Student: The target is a MarR family DNA-binding transcriptional regulator from Methanosarcinales: MPAQLSFEKVDKYYQKILTKNEKLEKYADVSFSSFSYLMVVRSLSNPTISELASAMDVKKPSASTMVRKLVDMGLLETERSVSDKRVCKLILSVEGNEVIELGRSADDLFFGKIAEILDDNEFEVFAGLWEKITSNLEGERGK

The starting minibinder is: MDEAFEIADRRIERRFDAESRREARAAVEAVRREARRVEREGGPNADLELLVLLIVLLFISYMRFFFPR

In silico complex, binder last:
């Protein structure tokens, strides 16, 4: 079917972008699911594990397991809270920030290719639909 | 579109933890619902709308849309 064939071609192209970057290949053991944890840690600015679990709507043991994995890989660091030494804050390492920026660069390349394929009118419509659909899907996930 | 959803579902099952899997499957179902609507109703932008939904599905399968509540 044309739609199925198009998905496989688009998927293969995106994978090629992700694996072509030498630094991103270095982090090949980072599952793509781990990427979201890094993004949320950056957006919350040094959260606790409890704050991270709440923001991701996951159980604390699940968040703790992923945090431990990301610390072991050198992508997150922990720091004791100044106000309460029993509380650990999560900090993105330099490499953790680099992984995030490499992912953003991959997305930019991907959408840049789509902009080359579509004419200006088609891309304008695409961009509007993209914003509309992703905004609604983010709301649906929240519910 | 059915085979695209199958690929996405397998990727989510293989790579996501239990909590993320539940969230991702809800998002996939929302995409599935919208794709069925677009295919049923059509319209002047139906092809582009399906392309956008396909790419959204791709990004969900890579966990690009896992946002805090």
């Amino acid at each position: 079917m044309p739609a199925q064939l198009s998905f496989e071609k688009v998927d293969k192209y995106y994978q090629k972008i992700l694996t072509k970057n030498e630094k991103l290949e270095k982090y090949a053991d980072v599952s793509f699911s781990s990427f979201s944890y890094l993004m949320v840690v950056r957006s919350l600015s040094n959260p606790t594990i409890s704050e991270l679990a709440s923001a991701m709507d996951v159980k604390k043991p699940s968040a703790s397991t992923m945090v431990r994995k990301l610390v072991d890989m050198g992508l997150l660091e922990t720091e004791r809270s100044v106000s309460d030494k029993r509380v650990c804050k999560l900090i993105l390492s330099v490499e953790g920030n680099e992984v995030i920026e490499l992912g953003r660069s991959a997305d930019d390349l991907f959408f840049g290719k789509i902009a080359e394929i579509l004419d200006d009118n088609e891309f304008e419509v695409f961009a509007g639909l993209w914003e509309k659909i992703t905004s609604n899907l983010e709301g649906e996930r929240g519910k | 579109m059915d085979e695209a959803f199958e690929i996405a579902d397998r990727r989510i099952e293989r790579r996501f933890d239990a909590e993320s899997r539940r969230e991702a499957r809800a998002a996939v179902e929302a995409v599935r619902r919208e794709a069925r609507r677009v295919e049923r109703e059509g319209g002047p932008n139906a092809d582009l709308e399906l392309l956008v939904l396909l790419i959204v599905l791709l990004f969900i399968s890579y966990m690009r849309f896992f946002f805090p509540r």

Tutor: All structures and binding outcomes here are computed predictions, not experimental measurements.

Student: For binding to the target, is F59I an upgrade or a downgrade?

Tutor: A predicted downgrade. F59, in the binder's third helix, lies against the target's D107, F110, F111 and W130. Isoleucine keeps only F111 and W130, and the binder's F65 also loses W130. A shorter, branched side chain probably cannot span this largely aromatic patch. The start remains the working design.

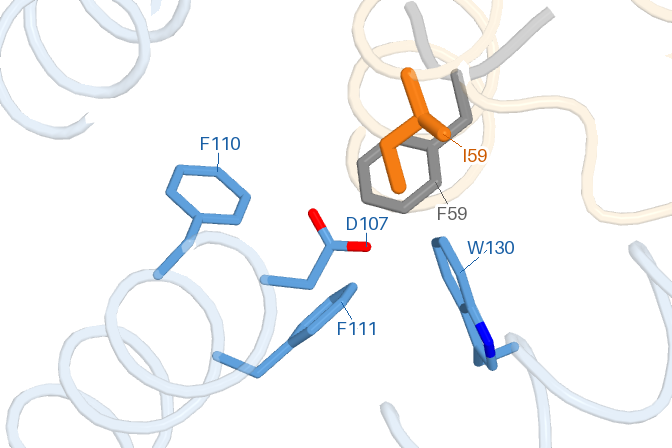
F59I, with the old side chain gray, the new one orange, and target residues D107, F110, F111 and W130 blue. Each close-up shows one of several predicted models, with close polar atoms joined by dashes; the text counts only contacts that most of the models share.

Student: Would you estimate that E19G+F59I+Y62Q improves, impairs or maintains binding?

Tutor: It likely impairs it severely. Beforehand, E19 in the binder's second helix touches target V58, while Y62 in the third hydrogen bonds to target D11 and Q15 and rests against Y14, L18 and F32. The variant cannot be placed reliably, so its new contacts are unknown.

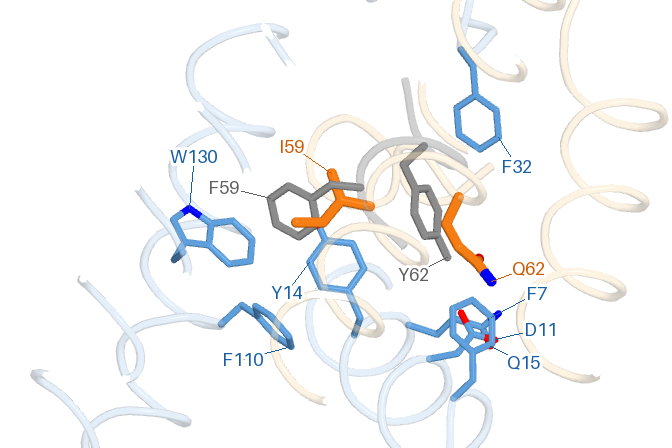
Y62Q and F59I, with target residues including D11, Y14, Q15, F110 and W130.

Student: Does binding survive just E19G+F59I intact?

Tutor: No, it is predicted to weaken. G19 has no stable partner, and I59 touches only the target's Y14. The loss is milder than in the previous step, which suggests that Y62Q adds harm in that combination.

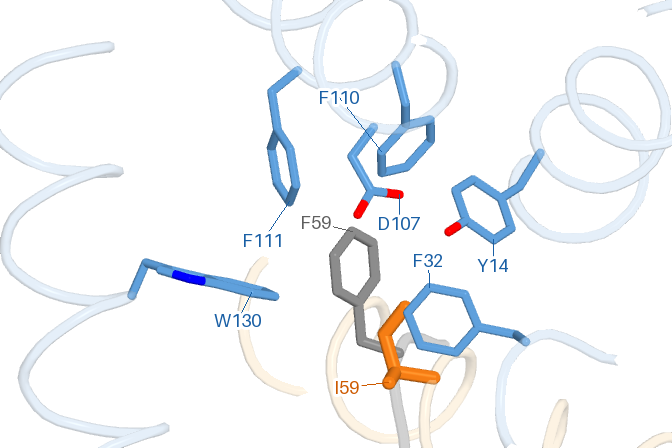
F59I, with target residues including Y14, D107, F110, F111 and W130.

Student: If we make F59M, do we lose affinity?

Tutor: No, predicted affinity is about the same. Methionine gives up target D107 and W130 but keeps F110 and F111 and adds Y14. Its flexible, unbranched chain may reach across the patch better than isoleucine does. With no gain, the working design keeps F59.

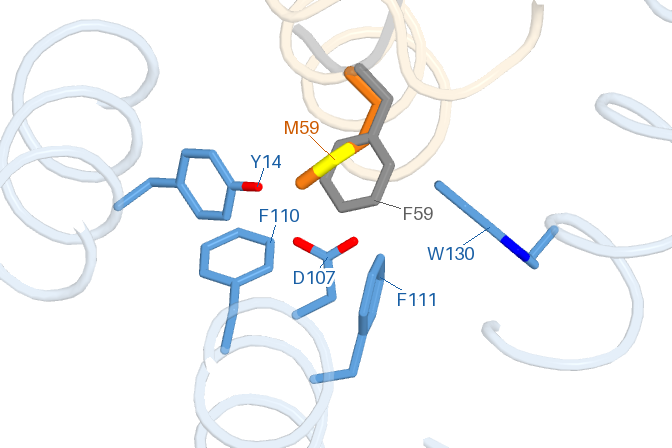
F59M, with target residues Y14, D107, F110, F111 and W130.

Student: What is the verdict on E19Q+E23Q+Y62Q?

Tutor: Neutral in the prediction, so it is not adopted. Binder Q19 adds a hydrogen bond to target S62. Also in the second helix, E23Q trades a salt bridge with target R141 for a hydrogen bond to the M56 backbone, and removes a negative charge near the target's acidic D57. Binder Q62 loses the tyrosine's hydrogen bonds but still touches target Y14 and F32. Gains and losses may cancel.

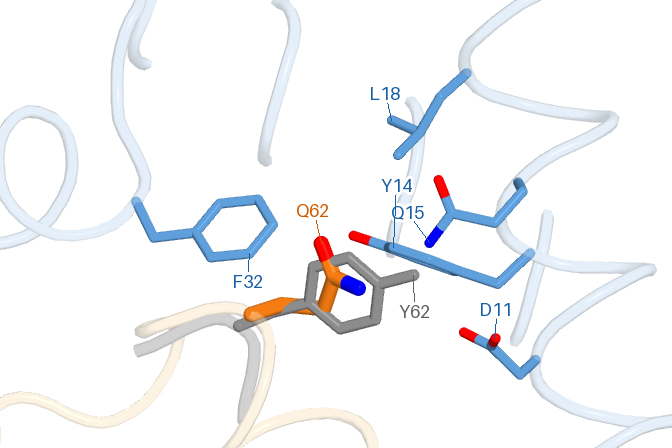
Y62Q, with target residues D11, Y14, Q15, L18 and F32.

Student: Is F66Y+R69Q an upgrade or a downgrade?

Tutor: Neither; it is modelled as a sideways move. In the binder's tail loop, position 66 shifts from target S36, M56 and R141 to V40, and position 69 exchanges its salt bridge with target D57 for contact with A55. That bridge seems dispensable. The working design is unchanged.

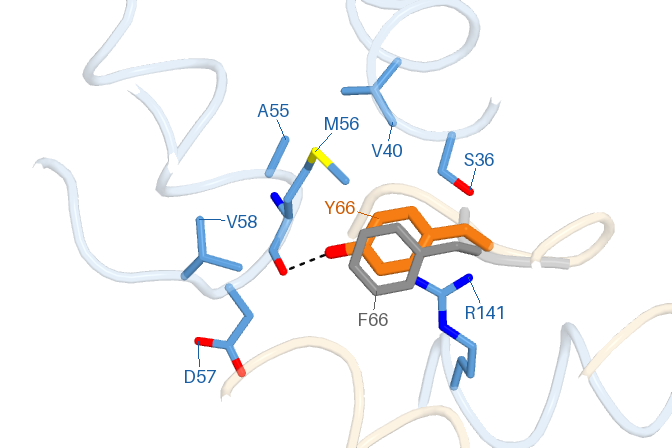
F66Y, with target residues including S36, V40, M56 and R141.

Student: What is your estimate for A8V+R69M?

Tutor: It likely improves binding, and becomes the working design. V8, in the binder's first helix, reaches target F7, where alanine had no lasting contact. Binder position 69 leaves target D57 altogether: methionine settles among F111, F123, F126, A127 and W130, and its backbone hydrogen bonds to E131. Burying a nonpolar chain among those rings plausibly helps, though this step cannot divide the credit between the changes.

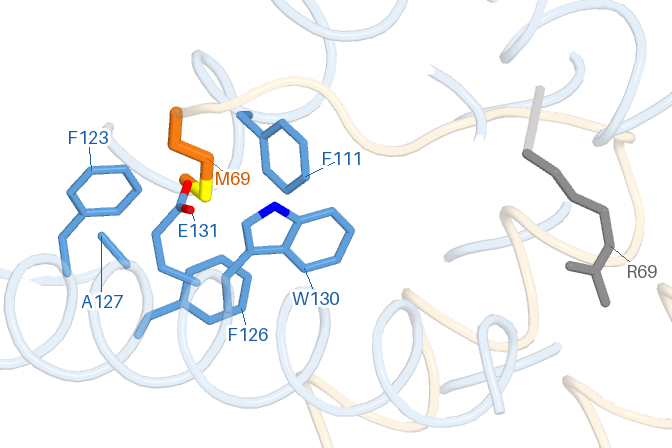
R69M, with the old binder laid onto the new pose and target residues F111, F123, F126, A127, W130 and E131.

Student: Does binding survive V52W intact?

Tutor: No, it is predicted to weaken sharply. V52, in the binder's third helix, nestles among target F126, L129, W130 and I133. With tryptophan, no trustworthy bound arrangement emerges, probably because the site has no room for so large a ring. We keep valine.

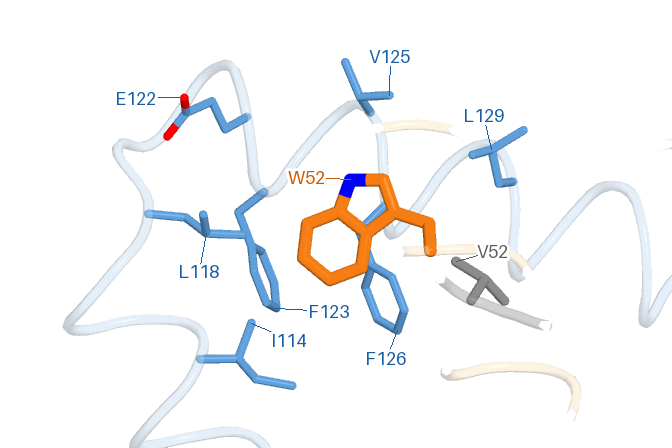
V52W, with target residues including L118, V125, F126 and L129.

Student: If we make L51F+F59V+F67E, do we lose affinity?

Tutor: Yes, computed affinity falls steeply. Position 51 of the third helix still touches target F126, but V59 retains only W130. In the working design, the tail's F67 lies against target M39, R104 and D107; glutamate leaves that site and merely grazes E138. Losing both rings is a plausible cause, but neither loss is tested alone here.

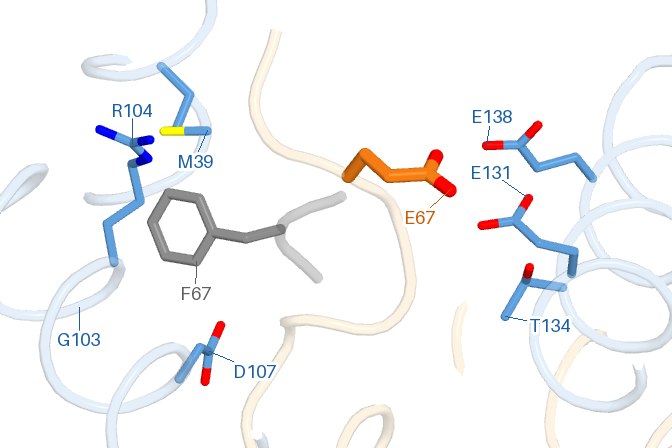
F67E, with target residues including M39, R104, D107 and E138.

Student: Your verdict on V56A+F59I+M69R?

Tutor: Strongly detrimental, by prediction. In the binder's third helix, A56 keeps target W130 but loses L137, and I59 holds only Y14. The restored R69 finds no settled partner. Binder positions 59 and 69 thus both let go of target F111 and W130, which may explain the size of the drop.

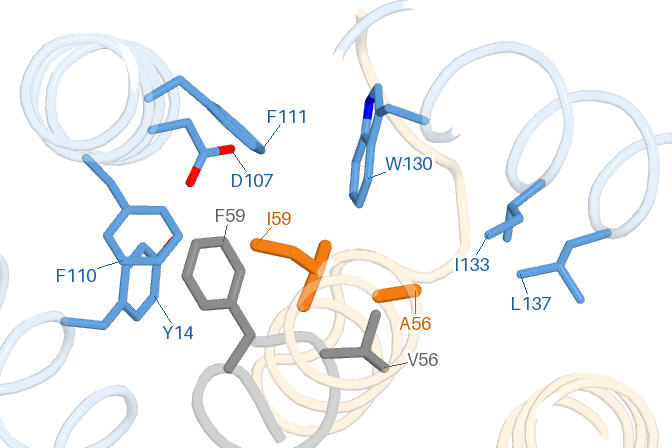
F59I and V56A, with target residues including Y14, F110, F111, W130 and L137.

Student: Is L58I an upgrade or a downgrade?

Tutor: A predicted upgrade, and it joins the working design. This third-helix residue keeps target F7 and D11 and exchanges Y14 for V10. In the tail, R64 gains target L18 and a hydrogen bond to the G103 backbone, while F66 gains target L137. Moving the side chain's branch point may seat the helix and tail more snugly.

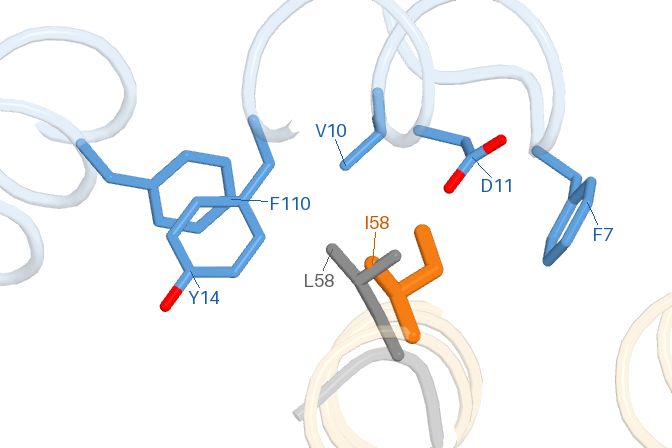
L58I, with target residues F7, V10, D11, Y14 and F110.

Student: Do you expect F65L to improve, impair or maintain binding?

Tutor: It likely impairs it, so F65 stays. That tail ring now lies among target F32, F35, S36 and M39. Leucine moves to target W130 and T134, while the binder's F66 loses W130. An aromatic ring beside the target's phenylalanines may help hold the tail in place.

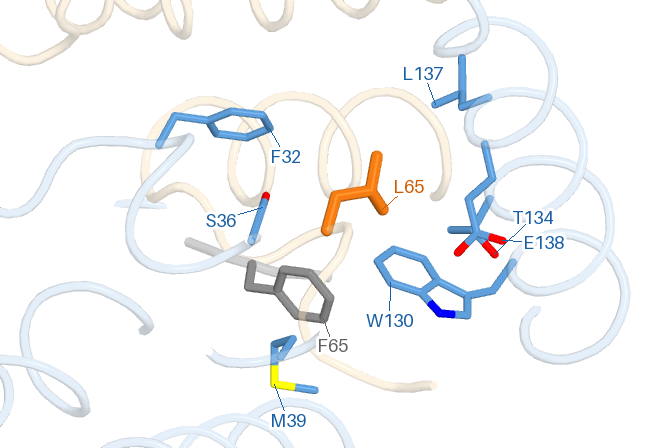
F65L, with target residues including F32, S36, M39, W130 and T134.

Student: Does binding survive E49I+V56A+Y62H intact?

Tutor: Yes, and it is predicted to improve, so all three third-helix changes enter the working design. I49 touches target L129 as glutamate did, A56 only brushes W130 and L137, and H62 preserves the hydrogen bond to target D11 and contact with Y14, Q15 and L18. Elsewhere, binder A30 gains target E140 and binder I55 gains I114. Isoleucine may suit a leucine neighbour better than a charge does, but the contacts do not reveal which change helps.

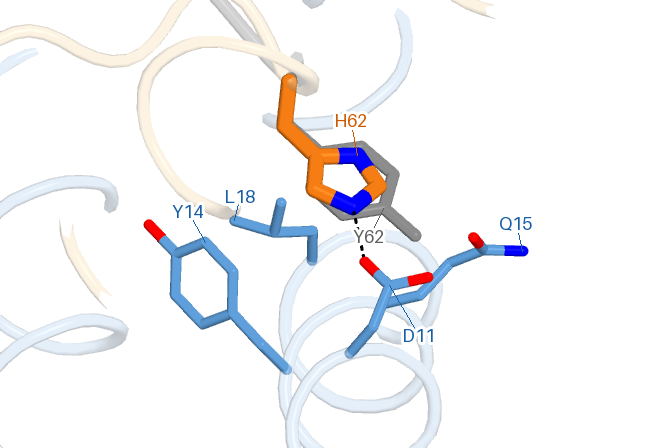
Y62H, with target residues D11, Y14, Q15 and L18.

Student: If we make L53M+I55V, do we lose affinity?

Tutor: Yes, modelled affinity falls a long way. Both sit in the third helix. M53 still touches target I133, while the shorter V55 keeps F110, F126 and W130 but loses I114. The binder's D47 also loses its hydrogen bond to target M1, and L51 loses target L5. The helix may shift, though these modest differences do not fully explain so large a drop.

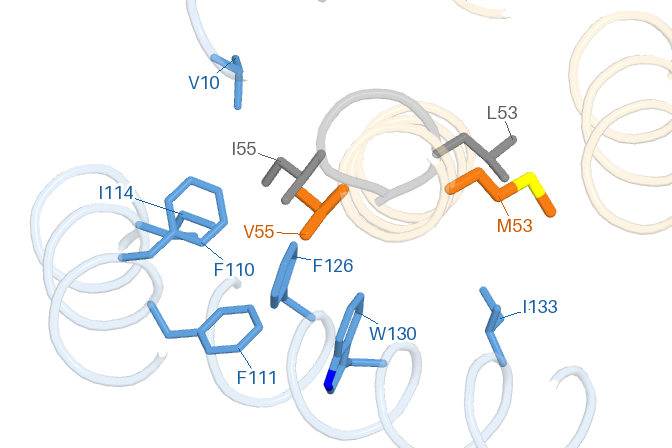
I55V and L53M, with target residues including F110, I114, F126, W130 and I133.

Student: And the verdict on R15G+F59K?

Tutor: Detrimental in the prediction. Position 15, in the first helix, has no stable target contact either way, though glycine could loosen the helix. K59 hydrogen bonds to target Y14 and forms a salt bridge with D107, but loses F110 and F111. Meanwhile the binder's R64 loses its own bonds to Y14 and D107. Lysine seems to take over existing polar partners at the cost of nonpolar packing.

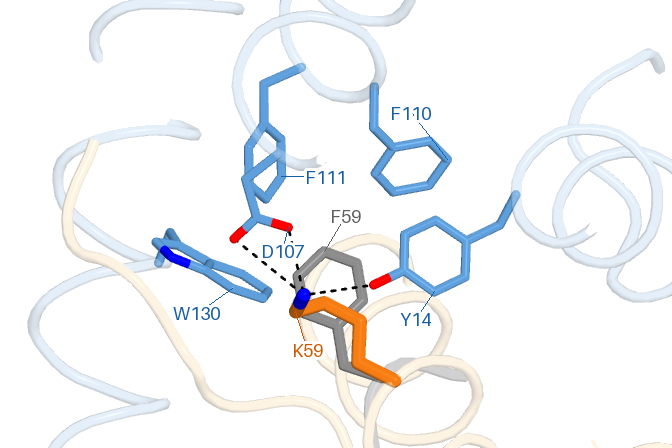
F59K, with target residues Y14, D107, F110, F111 and W130.

Student: Is V52I+M69R an upgrade or a downgrade?

Tutor: A large predicted downgrade. I52 keeps valine's target neighbours, but R69 abandons the aromatic pocket and only skims target E138. The binder's D47 and L48 also lose target M1 and L118, respectively. Emptying the methionine's pocket is a likely cause, though crowding by isoleucine could contribute.

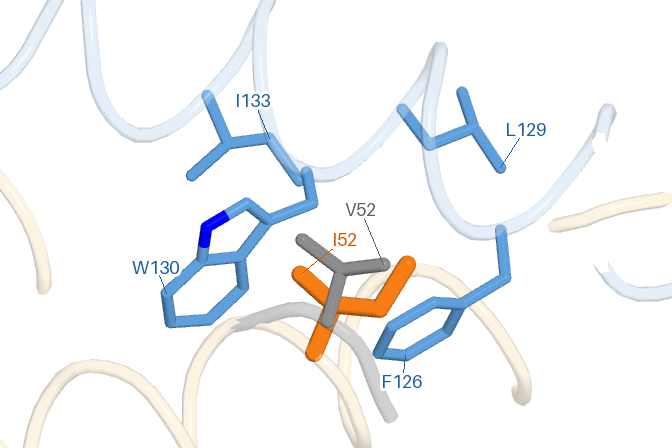
V52I, with target residues F126, L129, W130 and I133.

Student: Which design is best overall?

Tutor: The working design carrying A8V+E49I+V56A+L58I+Y62H+R69M. It is predicted to bind far better than the start, with a confidently modelled interface: MDEAFEIVDRRIERRFDAESRREARAAVEAVRREARRVEREGGPNADLILLVLLIALIFISHMRFFFPM

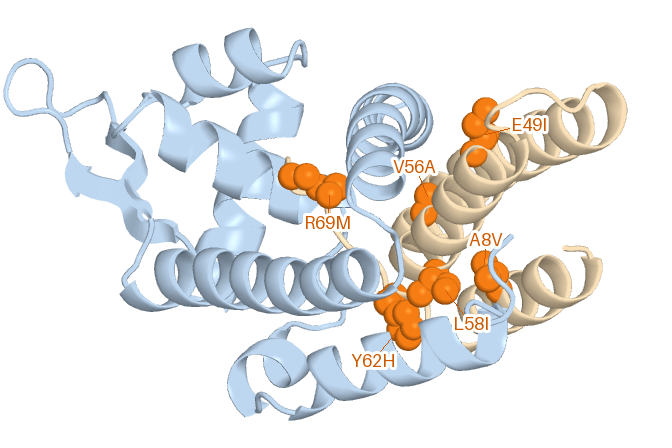
The whole final complex, with the target pale blue, the binder pale orange and side chains that differ from the start as orange spheres.

Student: What does this target want from a binder?

Tutor: The predictions favor a closely fitted nonpolar third helix. Binder V52 and I55 lie against the target surface around F126 and W130, and I58 joins V8 on target F7. Binder position 59 does best with phenylalanine or methionine, both of which reach target F110 and F111. At binder position 62, histidine or tyrosine can pack against target Y14 while hydrogen bonding to D11.

In the tail, they favor phenylalanine at 65, beside target F32 and F35, and methionine at 69, among target F111, F123, F126 and W130, although that methionine is never tested alone. Binder R64 supplies a salt bridge to target D107.

They disfavor tryptophan at binder position 52, isoleucine at 59 and leucine at 65. On the less certain evidence of combined changes, they also argue against valine or lysine at 59, shortening I55, and putting a charge in place of F67 or M69.